A helical minibinder for a Shewanella AtpZ/AtpI family protein

The starting design was a 94-residue minibinder that laid its first and third helices against a helical, largely hydrophobic surface of an AtpZ/AtpI family protein from Shewanella. All structures and binding outcomes here were computed, not measured.

Target sequence: MSANEQVELAAVKRSMVMTQVVGLPGTIMIGFGIYGLWGYGRELHSFLADPINCYGLLAVGGLIALWESIKIIKLAKRRKQLEDQLAK

Starting binder: SKLEEVINKLGVAPVAFITVFTKAYISRQRGGEGVEEVIEDAEELIEDLEEILAELKAILDEEPELIGFTIKMVKIMIMLSKHLLKHLREWANN

Backbone model:
Amino acid sequence: MSANEQVELAAVKRSMVMTQVVGLPGTIMIGFGIYGLWGYGRELHSFLADPINCYGLLAVGGLIALWESIKIIKLAKRRKQLEDQLAK
Amino acid sequence: SKLEEVINKLGVAPVAFITVFTKAYISRQRGGEGVEEVIEDAEELIEDLEEILAELKAILDEEPELIGFTIKMVKIMIMLSKHLLKHLREWANN
């Protein structure tokens, strides 16, 4: 097993960590959007009192979550390929 | 590594978070159907998030900027989940 495969595995694992962290704001936006649509969003901020703003949060947060999901799937497949090669 | 282990636990928490909030919204739309289950799910979510927060704080020195940002995000998730749980409990009592 080559040193290049070990380096690539480390880079893939690091990319997965970064992708998960960057996706957290998207998750939070979805949460705020749903919470605002309940009608209690004004307790947190007047922005959440307007349903249009809550739907905007869901849309943007959803796009970020979709990007994260696609990227994590690709990275997880590559990680498994490299781990299987290292186990041989 | 310790960082990879903590982030792997965090990797499922966003799905659980969104699921709890979605179930809460659906329960409200259905007049409170299943609210007791959502309360239990929210309580479990908060416990899991607080465990993750403690683990992140324990490894903060390994990558202060990355882990510091993650801590801030998890704190926001916990805060909002607690607000949701409060309203679920108030609603279930009516």

The binder's first helix ran from target K13 to W38, while its third covered target M18, V21, I28, F32 and Y35. Polar links lay toward the ends: binder E63 formed a salt bridge with target R14, and binder H87 hydrogen-bonded to target Y35 and E43. Each mutant altered the binder and was compared with the current lead, initially this design.

T70I changed a third-helix threonine that only grazed target V21 and L24. The predicted call for T70I was that binding went up, and it became the current lead. Isoleucine settled against V21, and its larger, nonpolar side chain probably improved the fit in this design.

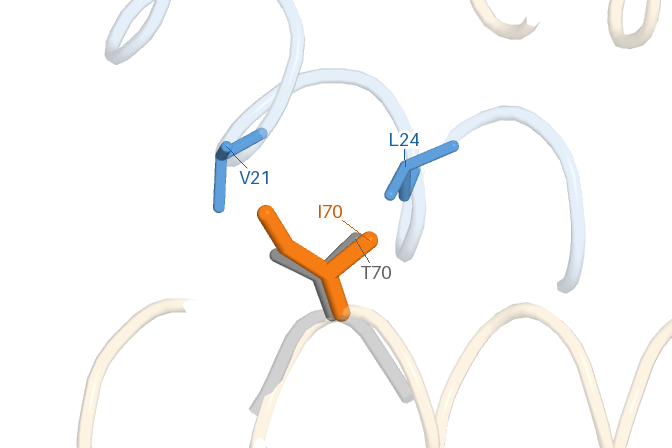
T70I beside target V21 and L24, with the old side chain gray, the new one orange and target residues blue. Only one of the repeated predictions is pictured each time, with dashes for its possible hydrogen bonds; the discussion ignores those that don't recur across predictions.

P14R replaced a first-helix proline resting on target T27. Following P14R, the complex showed improved predicted binding, and the mutation was carried forward alongside T70I. Arginine lay along target G23, L24 and T27, hydrogen-bonded to T27 and the backbone of Q20 and G23, and formed a salt bridge with E68. Its long stem likely suited the nonpolar surface while delivering a charged tip to polar partners. Binder L3 also gained target V17, and binder I70 gained target L24.

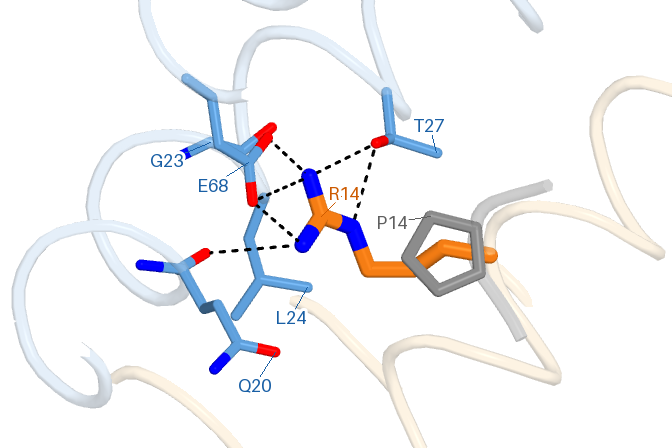
P14R with target Q20, G23, L24, T27 and E68.

L80M altered a third-helix leucine touching target G31, F32 and Y35. Predicted binding came out as a neutral change, so the current lead stayed. Methionine kept G31 and F32 but lost Y35, whose hydrogen bonding shifted from binder H87 to H83. A flexible side chain of similar size apparently served equally well.

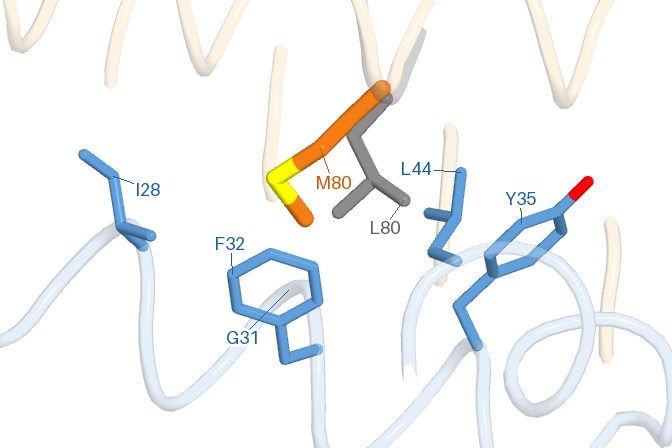
L80M with target I28, G31, F32, Y35 and L44.

H83M replaced a third-helix histidine lying against target Y35 and L44. Predicted binding strength seemed level with the current lead. Methionine touched the same residues, suggesting that this spot did not require a ring.

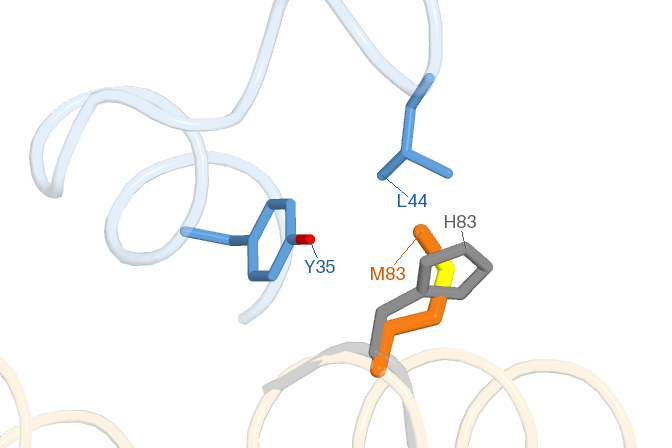
H83M with target Y35 and L44.

F17L changed a first-helix phenylalanine that covered target T27 and G31. The computed call was that binding stayed flat. Leucine only brushed those residues, so the ring's closer contact apparently contributed little.

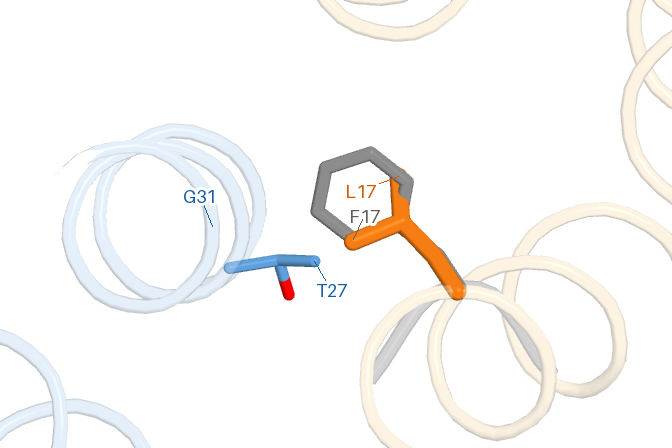
F17L with target T27 and G31.

N8S altered a first-helix asparagine in marginal contact with target Q20. Following N8S, modelled binding was unchanged. Serine made no lasting contact with the target, and this peripheral position probably had little to lose.

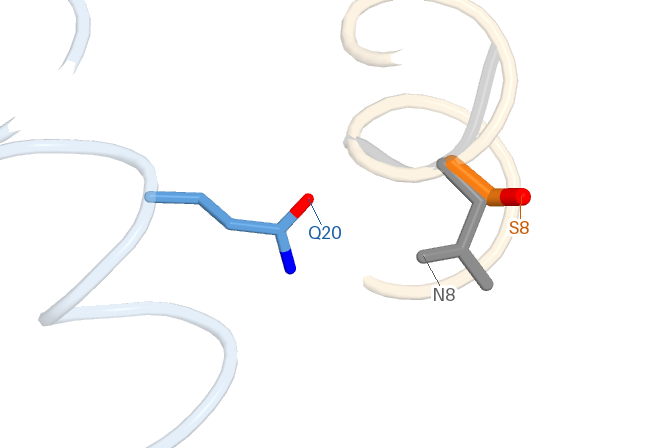
N8S near target Q20.

H87R replaced the third-helix histidine that hydrogen-bonded to target Y35 and E43 and leaned on Y35 and Y40. In summary, the prediction was neutral. Arginine touched Y35, W38 and Y40 and formed a salt bridge with E43, perhaps trading the old hydrogen bonds for interactions of similar worth.

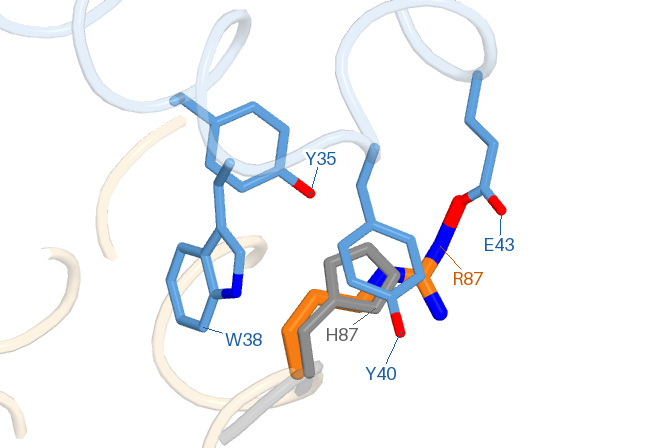
H87R with target Y35, W38, Y40 and E43.

R14H changed the binder arginine that spanned target Q20, G23, L24, T27 and E68. Predicted binding strength was far lower than for the current lead, and arginine was retained. Histidine touched and hydrogen-bonded to T27 alone, while the contacts of binder L3 with target V17 and binder I70 with target L24 disappeared. Like proline, the shorter, mostly uncharged histidine probably could not reach the target's backbone and E68 together.

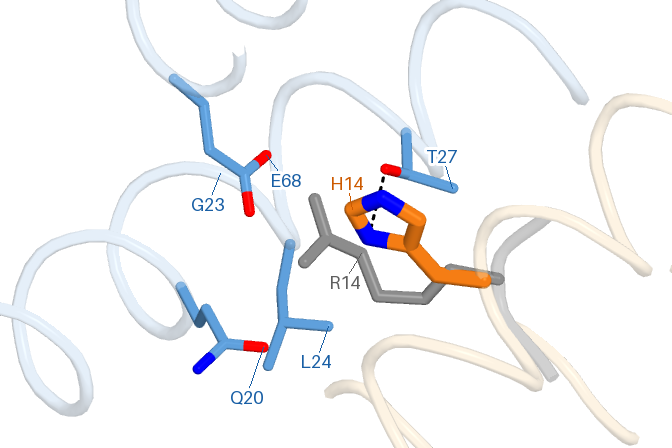
R14H with target Q20, G23, L24, T27 and E68.

H83Q returned to the binder histidine beside target Y35 and L44. The call here was flat predicted binding. Glutamine held Y35 but lost L44. Together with the methionine mutant, this suggested a position tolerant of polar and nonpolar side chains alike.

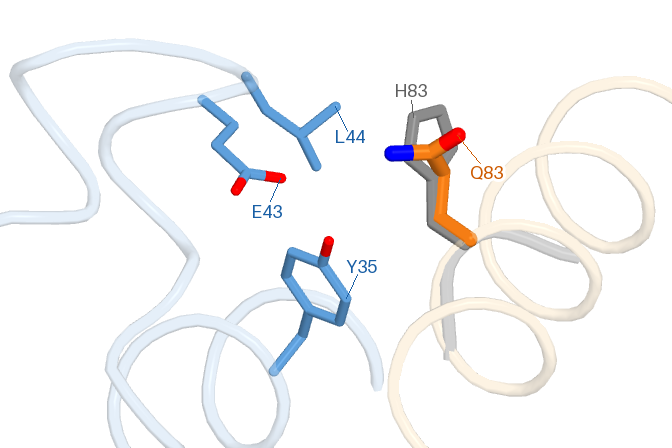
H83Q with target Y35, E43 and L44.

L84V shortened a third-helix leucine resting against target W38. After this mutation, the complex showed unchanged predicted binding. Valine touched Y35 instead, while binder R28 gained a hydrogen bond to target Y40 and binder F21 lost target Y35. These shifts may have balanced out.

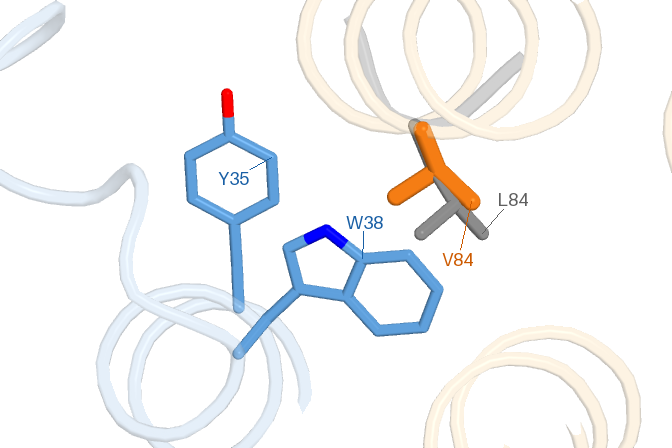
L84V with target Y35 and W38.

L80F put an aromatic ring in place of the binder leucine against target G31, F32 and Y35. The predicted result was a setback, and leucine stayed. Phenylalanine kept those neighbors and added L44, but binder I76 lost target F32. Since methionine had been tolerated, the rigid, bulky ring may have crowded the site, though the contacts alone did not settle the cause.

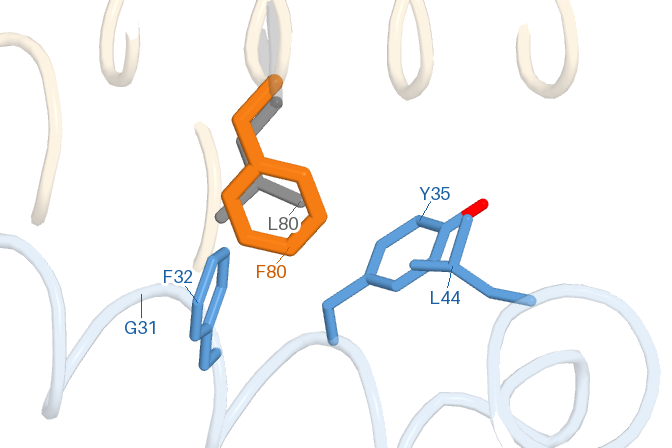
L80F with target G31, F32, Y35 and L44.

F21A removed a first-helix ring that touched target G31, I34 and Y35. Binding strength for this mutant was predicted to match the current lead. Alanine retained only I34, and binder M79 picked up target L44. The contacts did not readily explain why so large a truncation was tolerated.

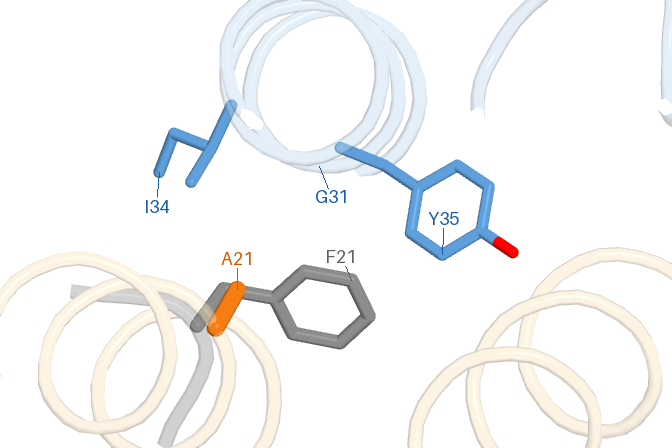
F21A with target G31, I34 and Y35.

I70T restored threonine where the binder's isoleucine now met target V21 and L24. The modelled call was that binding held steady, so the current lead kept isoleucine. Threonine retained L24, and binder F69 and M73 gained target P25. Isoleucine's earlier advantage evidently depended on context, perhaps mattering less once the binder's R14 anchored the interface.

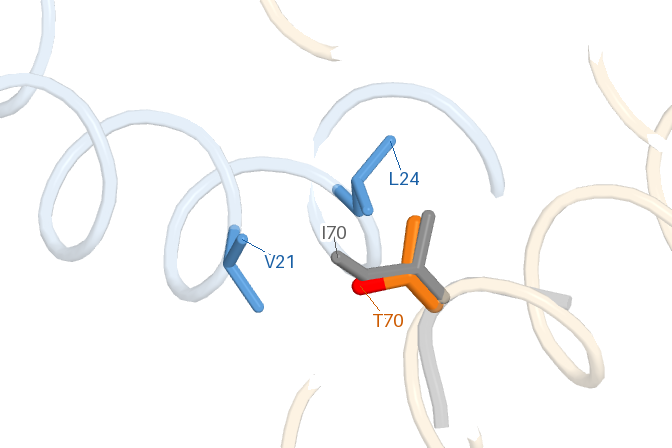
I70T with target V21 and L24.

I7L changed a first-helix isoleucine contacting target V17 and Q20. Following I7L, computed binding was essentially the same. Leucine kept only V17, binder L3 and E4 lost their target contacts, and binder R14 lost its hydrogen bond to the Q20 backbone. Those interactions appeared dispensable while arginine's others remained.

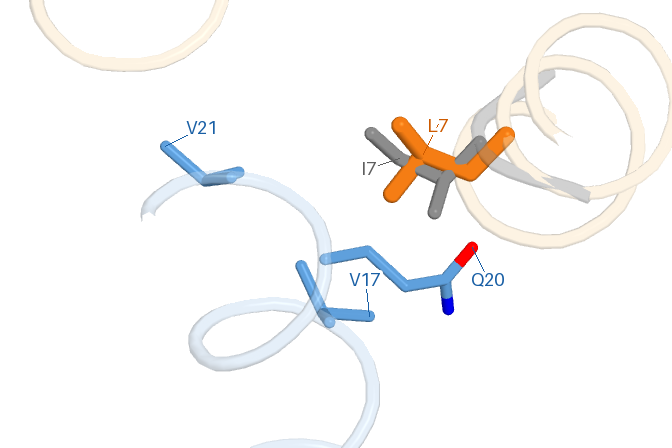
I7L with target V17, Q20 and V21.

L10Y enlarged a first-helix leucine lying on target L24. Overall, it was predicted to be a neutral change. Tyrosine still met L24, and binder N8 gained a hydrogen bond to target Q20 as binder R14 lost its own. The ring seemed to fit without adding anything useful.

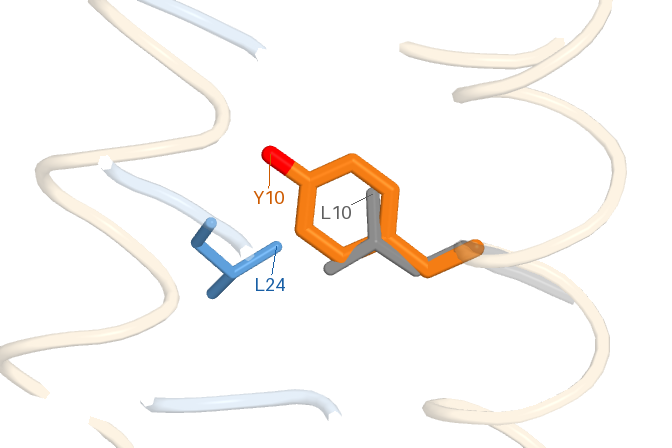
L10Y with target L24.

L88F replaced a leucine late in the third helix, next to target W38. Expected binding strength was level with the current lead. Phenylalanine also rested on W38, suggesting that either hydrophobic side chain could cover the tryptophan.

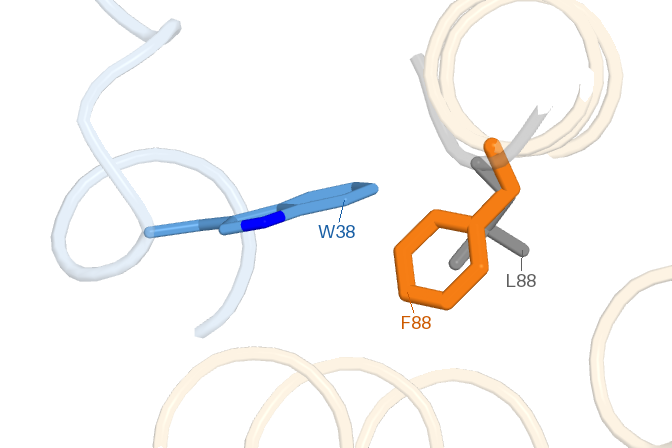
L88F with target W38.

The best design overall carried T70I and P14R. It was predicted to bind better than the starting design, with a confidently modelled interface.

Final binder: SKLEEVINKLGVARVAFITVFTKAYISRQRGGEGVEEVIEDAEELIEDLEEILAELKAILDEEPELIGFIIKMVKIMIMLSKHLLKHLREWANN

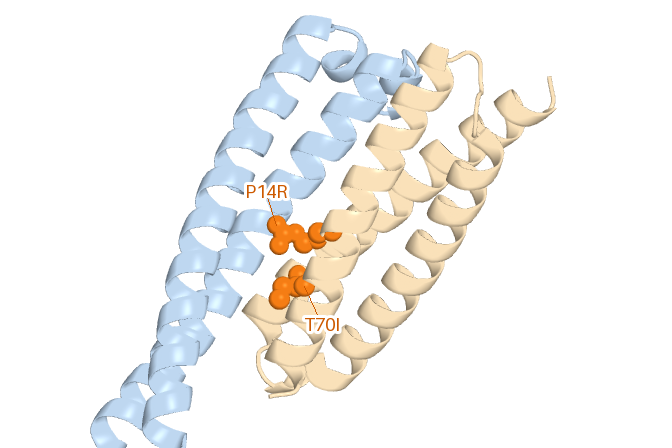
The final complex, with the target pale blue, the binder pale orange and side chains differing from the start as orange spheres.

Above all, the predictions favored arginine at binder position 14, long enough to lie across target L24 and T27 while bonding to the backbone and E68. Around it, they favored a hydrophobic face: isoleucine at binder position 70 against target V21, helpful at least before the arginine arrived, and leucine or methionine at 80 against target G31 and F32. Binder I18, L66, F69, M73, I76 and M77 extended that face, although their importance went untested. Near target Y35, W38 and E43, binder positions 83, 84, 87 and 88 accepted the alternatives tried, with either histidine or arginine at 87 able to engage E43. The choices to avoid were histidine or proline at binder position 14 and phenylalanine at 80, where extra contact came with weaker predicted binding.